# Shaping a nanobody against a Prunus phloem protein

The target is PHLOEM PROTEIN 2-LIKE A1-like from Prunus, and the sequence shown may be one domain of it. The site is mostly loops, with lysines contributed by strands.

Target sequence: MTDSAKGEFQEFKKVKVWVEKKSRCMTLYARWLDVTWGFPPYWVWNCYKEMSEDNVEVVKLMSVCWVNVRGQFKMSELSAGVVYEIAYKVKLTNGAFGWELPVTVKIRFPDGREQKRQYSLFQKPRGEWIELSGGSFEVKGEENGEVWFDLCQHGGHWKKGLIIQGIIIKPAEKID

Starting nanobody: EVQLVESGGGLVQAGGSLRLSCVASGITVRTALLAWYRQPPGNERDWVATIIDEDTAYADSVKGRFTVSRDNAKNTLYLQMNSLEPEDTATYYCWDPRREIWGQGTLVTVSS

A model of the two together, with the target as the first chain:
């Protein structure tokens, strides 16, 4: 019963777990994302030990060179007049390596504008969830089309030990 | 040239244990991304387990029963299979996904 408020979508486990809207936030969990080479042995789906609930999967990078992850959602799913912050929620394993070059997170808006940031994962703590912010954006209303939010490192060297929970989209505090 | 050679397959009773070996040459097992696959009779190859450095992952059907490990001095990858079931009957393969090199396979038959 008590899981019913959050579990209002639990009876549709695979679909409901992939996208969650809660407290004006939207979470695109790992199964919603387009993960290049997103299958064993390159990436493995280890959904339950990294999360407190059986119906939420995370994806773990065992090893690839070309890291490319894309989340997409419709701008109309967000509230007009609100400024949002968007971030990848990730964790580095203790054995993570290959992250000396920066990763890029990039927002592509329906009108073709791009907003990107770079992060050095080499310096980030291991063993805890961190957020890689793509920055903020305002939803102007009437906007149609899809937003892409990518996480990538396309260098030819091997990388491993990145765990992705998903994309978190939440209102930023803004006073009009 | 890279070569992977599996051994240790055989006939075993349900509930039993078996350890498979994959001896590598031309690559260093310590740093390789390596995987075990299995092909049940008349079926496609299915992923079983993966290892790189200290990180391991397992298919749900074998979690808790199978353990992948290696001996760096012998340049050998192992698959320890416990609590074997007839459904584990398959040819088991060692695979290097980075180089796309398969071993020849070793047959495991689990009888009731």
């Amino acid at each position: 019963m008590t899981d019913s408020a959050k579990g209002e979508f639990q009876e549709f486990k695979k679909v409901k777990v992939w996208v969650e809207k809660k407290s004006r936030c939207m979470t695109l969990y790992a199964r919603w994302l387009d993960v290049t080479w997103g299958f064993p042995p390159y990436w493995v789906w280890n959904c339950y030990k990294e999360m407190s609930e059986d119906n939420v999967e995370v994806v773990k990078l065992m090893s690839v060179c070309w890291v490319n992850v894309r989340g997409q959602f419709k701008m109309s799913e967000l509230s007009a007049g609100v400024v949002y912050e968007i971030a990848y929620k990730v964790k580095l394993t203790n054995g993570a390596f290959g992250w000396e070059l920066p990763v890029t997170v990039k927002i592509r808006f329906p009108d073709g504008r791009e907003q990107k940031r770079q992060y050095s994962l080499f310096q980030k703590p291991r063993g805890e969830w961190i957020e890689l912010s793509g920055g903020s954006f305002e939803v102007k209303g009437e906007e149609n089309g899809e937003v892409w939010f990518d996480l990538c490192q396309h260098g030819g060297h091997w990388k491993k030990g990145l765990i992705i929970q998903g994309i978190i989209i939440k209102p930023a505090e803004k006073i009009d | 040239e890279v070569q992977l050679v599996e051994s240790g397959g055989g006939l075993v009773q349900a509930g039993g244990s078996l350890r498979l070996s994959c001896v590598a040459s031309g690559i260093t097992v310590r740093t390789a991304l390596l995987a075990w696959y299995r092909q049940p009779p008349g079926n496609e190859r299915d992923w079983v387990a993966t290892i790189i450095d200290e990180d391991t992952a397992y298919a749900d059907s074998v979690k808790g029963r199978f353990t992948v490990s290696r001996d760096n001095a012998k340049n050998t990858l192992y698959l320890q299979m416990n609590s074997l079931e007839p459904e584990d009957t398959a040819t088991y393969y060692c695979w290097d996904p980075r180089r796309e090199i398969w071993g020849q396979g070793t047959l495991v038959t689990v009888s009731s």

Every structure and outcome here is computed, and none rests on a binding measurement. Numbering is sequential along each chain, not by an antibody scheme.

At the start, binder A35, T50 and P97 gather around target P41, with P97 also meeting Y42. Binder T50, I52 and A57 cover target M62, while framework W47 lies against target P40 and V44. Binder L33 and R98 reach target S63, and binder D53 and D55 form salt bridges with the target lysines. Each round alters the parent, the best design so far.

## CDR2 between target P41 and M62

Round 1 makes the substitution T50N in CDR2, and it comes out behind the parent in the prediction. The threonine rests against target P41 and M62, whereas the asparagine variant cannot be placed reliably. Both target side chains are nonpolar, so they probably offer an amide little in return for the water it gives up.

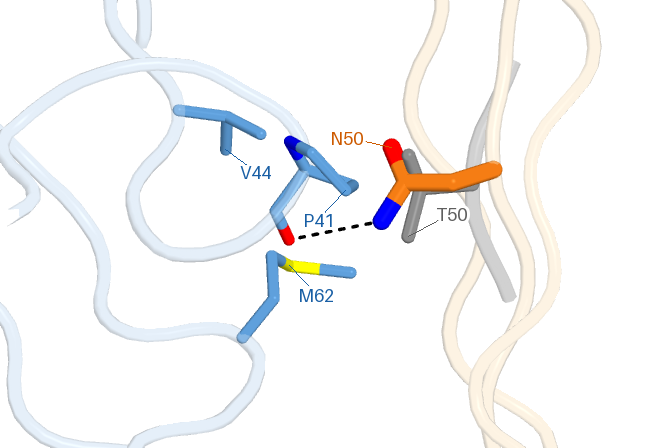
T50N is shown with target P41, V44 and M62, with the old side chain gray, the new one orange and target residues blue. Dashes in these pictures mark polar contacts in a single prediction; the text counts only contacts that most of the models share.

Round 2 tries T50V, which comes out ahead in the prediction. Valine keeps the contacts with target P41 and M62. It has nearly the shape of threonine, with a methyl replacing the hydroxyl, so the two rounds together suggest a preference for nonpolar surface here. V50 is carried forward.

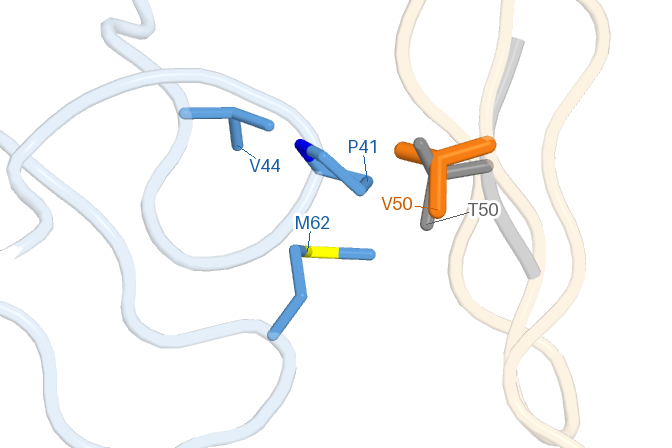
T50V is shown beside target P41, V44 and M62.

## CDR1 and CDR3 around target P41 and S63

In round 3, the CDR1 substitution L33D comes out far behind in the prediction. Leucine lies against target S63, but with aspartate no dependable complex emerges. A likely cause is a charge partly buried without a countercharge, and the parent keeps its leucine.

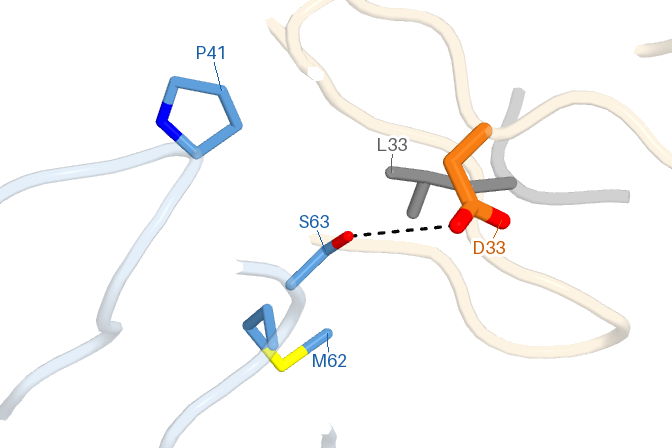
L33D is shown with target P41, M62 and S63.

Round 4 introduces W95V in CDR3, and the prediction puts it about level with the parent. The tryptophan only grazes target P41, and valine makes no lasting contact. The large ring apparently adds little to this interface. The substitution is not kept.

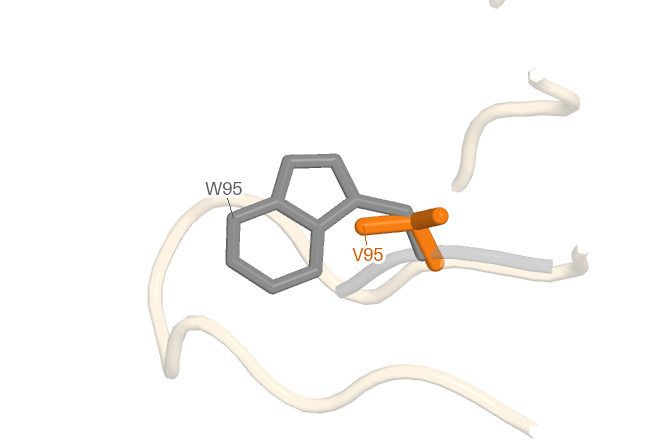
W95V is shown with the old binder laid onto the new pose, and no target residue near enough to draw.

Round 5 pairs L33F in CDR1 with R98S in CDR3, and together they come out ahead in the prediction. Where leucine meets only target S63, phenylalanine also reaches P41, Y42 and W158. Serine gives up the arginine's hydrogen bond to target S63 but stays against W158. An aromatic ring suits proline and aromatic neighbours, which could explain the gain, although neither substitution is tested alone. Both enter the parent.

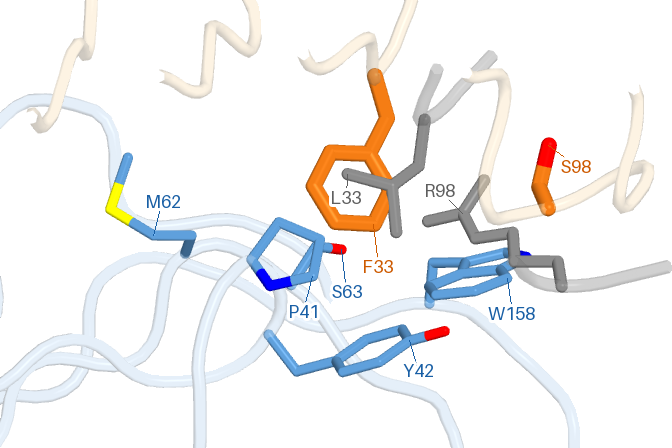
L33F and R98S are shown among target P41, Y42, M62, S63 and W158.

## CDR2 beside target M62 and K160

With I52V in CDR2, round 6 comes out ahead in the prediction. Isoleucine and valine both touch target M62 and K160, so the contacts do not explain the gain. Perhaps the shorter side chain fits more easily beside the methionine and the lysine's hydrocarbon stem. The parent now carries V52.

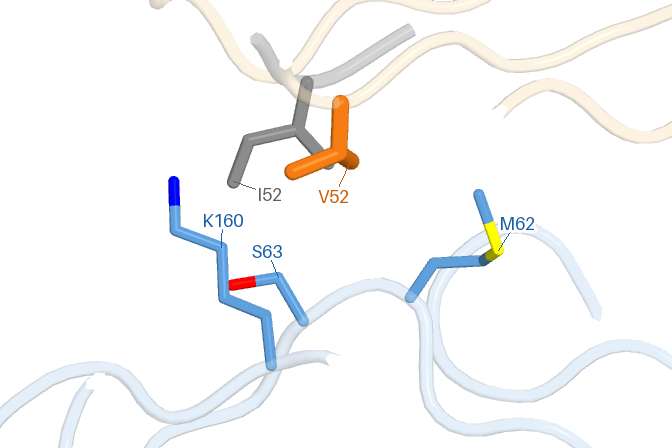
I52V is shown with target M62, S63 and K160.

## Along CDR1 and across to CDR3

Round 7 tests T31D in CDR1, which comes out roughly even in the prediction. Neither side chain holds a contact with the target. Aspartate is probably tolerated here, unlike at binder position 33, because it can stay in water. T31 remains.

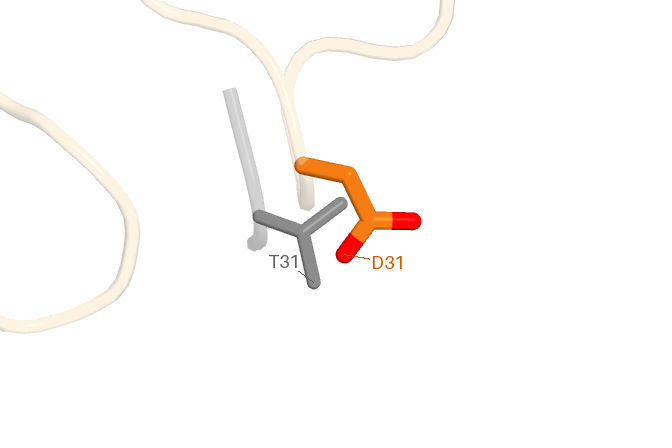
T31D is shown with no target residue close enough to draw.

Round 8 makes A35M, also in CDR1, and the prediction places it far behind. Alanine sets its methyl directly against target P41, while the methionine variant finds no convincing position on the target. Both residues are nonpolar, which points to lack of room as the likely problem.

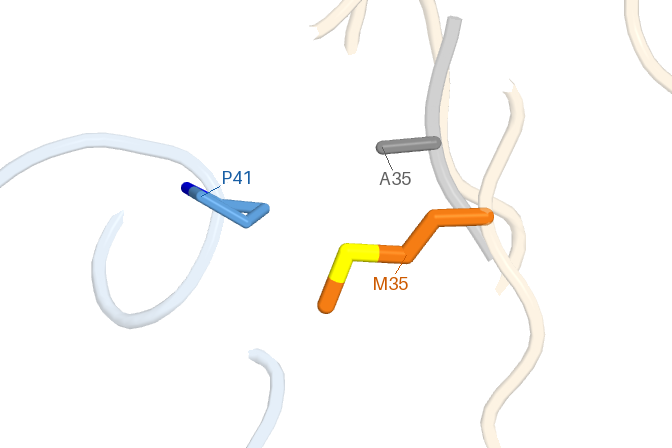
A35M is shown next to target P41.

The CDR3 substitution P97V, in round 9, comes out behind in the prediction. Valine meets target P41 and Y42 just as proline does, so the contacts leave the loss unexplained. Proline's ring may fit those residues more closely or hold the loop in a useful shape. It stays in the parent.

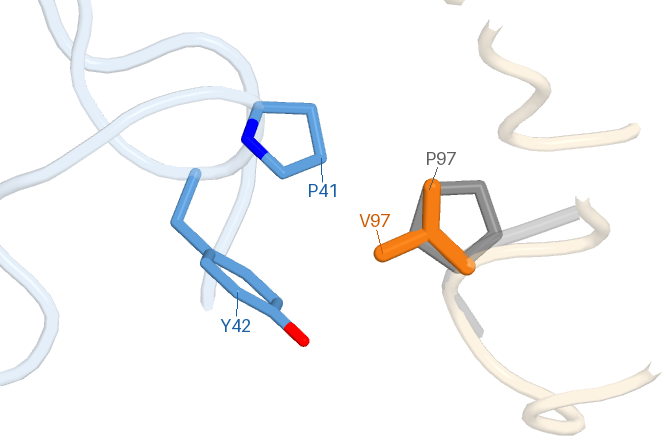
P97V is shown with target P41 and Y42.

Round 10 combines F33P in CDR1 with T56Q in CDR2 and comes out far behind in the prediction. In the parent, F33 spans target P41, Y42, S63 and W158, while T56 merely brushes M62. The variant yields no trustworthy arrangement. Proline lacks the phenyl ring's reach and may distort the backbone, but the glutamine could share the blame.

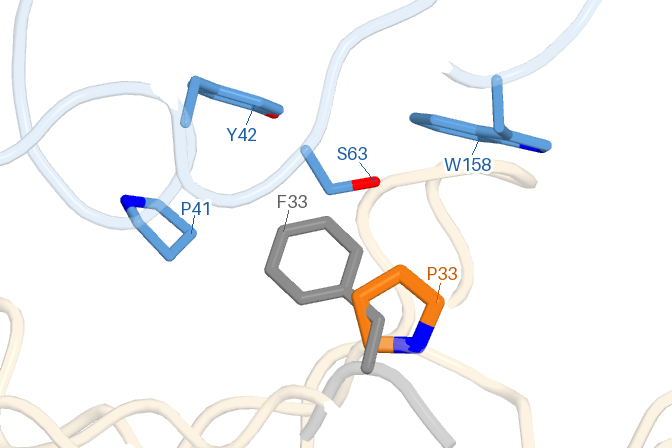
F33P is shown with target P41, Y42, S63 and W158.

## The charge pair at target K160

Round 11 brings D53E to CDR2, and it comes out about level in the prediction. Either acid forms a salt bridge with target K160. The flexible lysine can presumably accommodate glutamate's extra length. The parent retains D53.

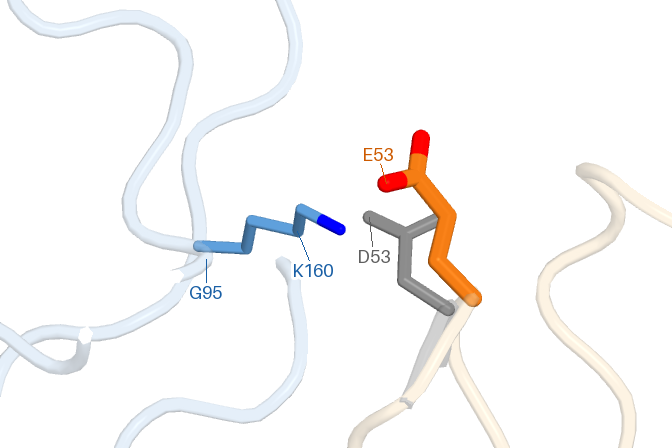
D53E is shown near target G95 and K160.

## Facing target Y42 and W158

In round 12, P97W in CDR3 comes out far behind in the prediction. Proline's fit against target P41 and Y42 gives way to a complex too uncertain to interpret. Like valine, tryptophan removes the backbone constraint, and its much greater bulk may account for the larger loss.

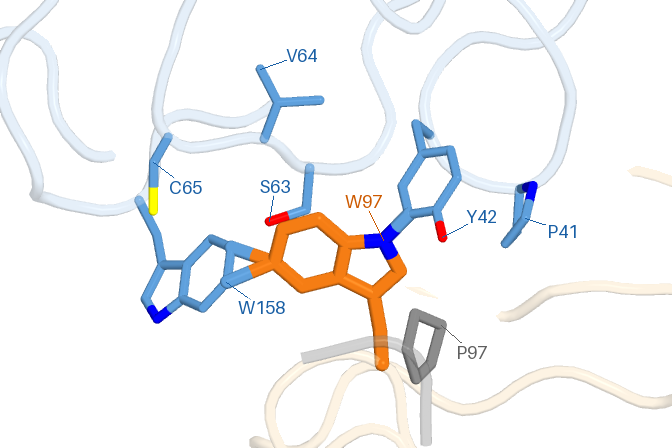
P97W is shown with target P41, Y42, S63, V64, C65 and W158.

Round 13 tries F33D in CDR1, and the prediction leaves it far behind the parent. Without the ring that touches target P41, Y42, S63 and W158, the binder has no well-defined placement. This echoes round 3 and strengthens the inference that this largely nonpolar patch is a poor home for a carboxylate.

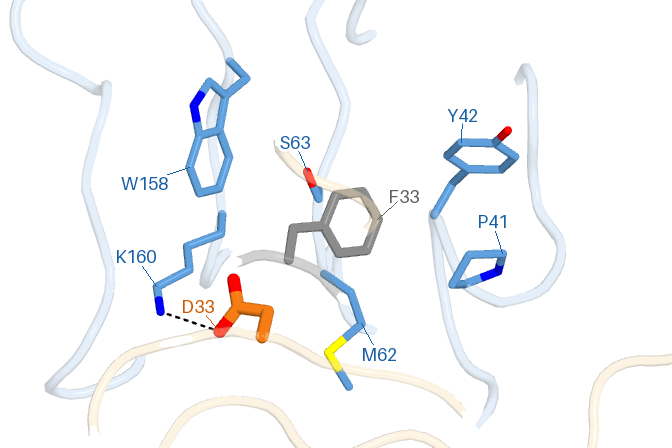
F33D is shown among target P41, Y42, M62, S63, W158 and K160.

Round 14 joins F33W in CDR1 to T56Y in CDR2, a pair that comes out far behind in the prediction. Tryptophan keeps the phenylalanine's partners and adds a hydrogen bond to the backbone of target P41. Tyrosine, like threonine, only skims target M62. However, the binder shifts, and its P97 loses contact with target Y42. The larger ring may force that movement, though a role for T56Y cannot be excluded. A new hydrogen bond has to be weighed against what is lost elsewhere.

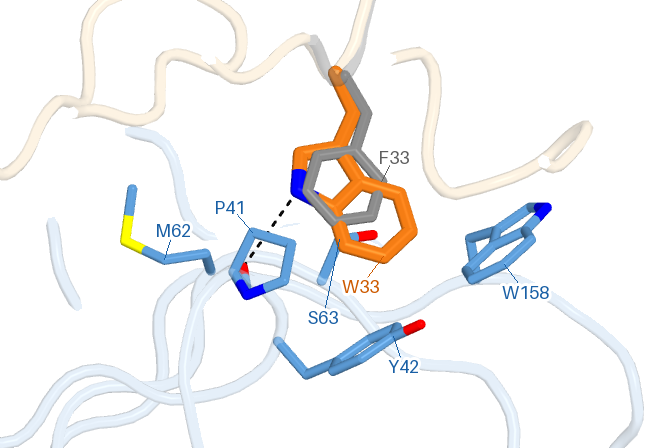
F33W is shown with target P41, Y42, M62, S63 and W158.

Round 15 makes S98R and E100K in CDR3, and the design comes out behind in the prediction. The restored arginine touches target W158, as serine does, without recovering its earlier hydrogen bond to S63. Binder position 100 has no stable target contact either way. The contacts therefore give no clear cause. Added positive charge might be unfavourable at a site bearing lysines, but the two effects cannot be separated. Neither substitution is kept.

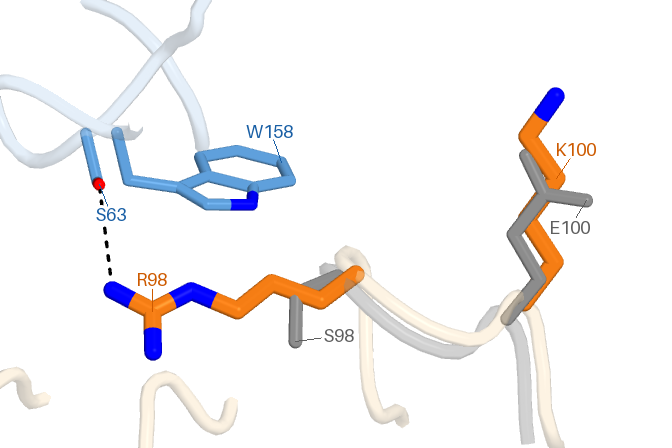
S98R and E100K are shown with target S63 and W158.

In round 16, the CDR1 substitution F33Y comes out far behind in the prediction. Phenylalanine nestles among target P41, Y42, S63 and W158, yet tyrosine gives no reliable binding geometry. The only difference is a hydroxyl at the ring's tip, which probably finds neither room nor a suitable partner.

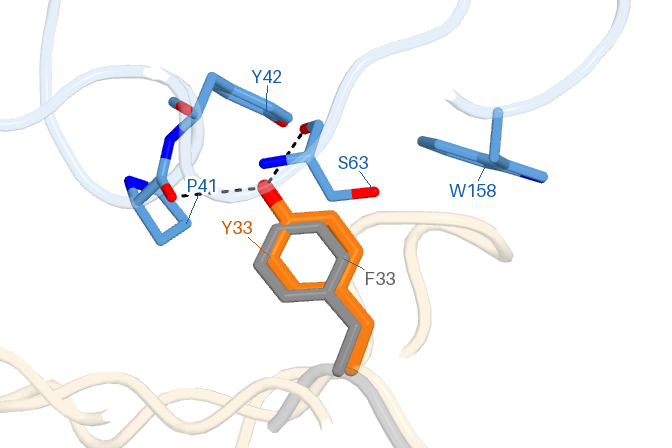
F33Y is shown with target P41, Y42, S63 and W158.

## The interface as a whole

The best design is the parent established in round 6, carrying L33F, T50V, I52V and R98S. It comes out far ahead of the starting nanobody in the prediction, with moderate confidence in its modelled interface.

Final nanobody: EVQLVESGGGLVQAGGSLRLSCVASGITVRTAFLAWYRQPPGNERDWVAVIVDEDTAYADSVKGRFTVSRDNAKNTLYLQMNSLEPEDTATYYCWDPSREIWGQGTLVTVSS

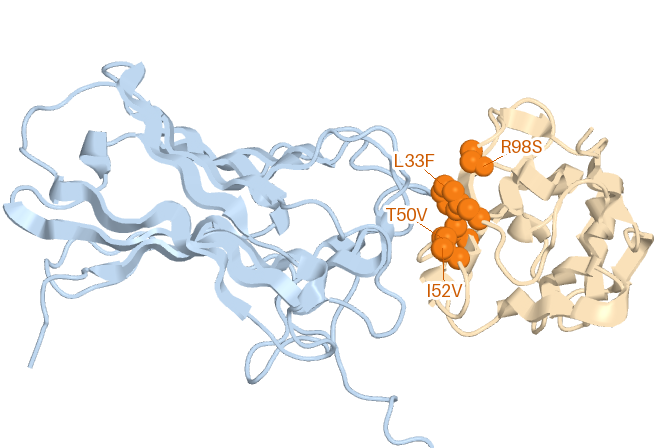
The whole final complex is shown with the target pale blue, the binder pale orange and side chains that differ from the start as orange spheres.

The predictions favor a closely fitted nonpolar surface around target P41 and M62. At binder position 33, phenylalanine is the best of the residues tried, reaching target P41, Y42, S63 and W158. It is accompanied by a small alanine at 35, proline at 97 and serine at 98, although the serine's own contribution is unresolved. Compact valines are favored at binder positions 50 and 52, against target M62.

Around this centre, either acid serves at binder position 53 to pair with target K160. In the final model, binder D55 pairs with target K60, binder W47 and A57 cover target V44, and framework K63 hydrogen-bonds to the backbone of target N46. These four binder positions remain untested.

The predictions argue against aspartate or tyrosine at binder position 33, and less directly against proline or tryptophan there. They also disfavor a long side chain at 35, an amide at 50, and valine or especially tryptophan at 97. Near target P41, being hydrophobic appears insufficient unless the size and shape also fit.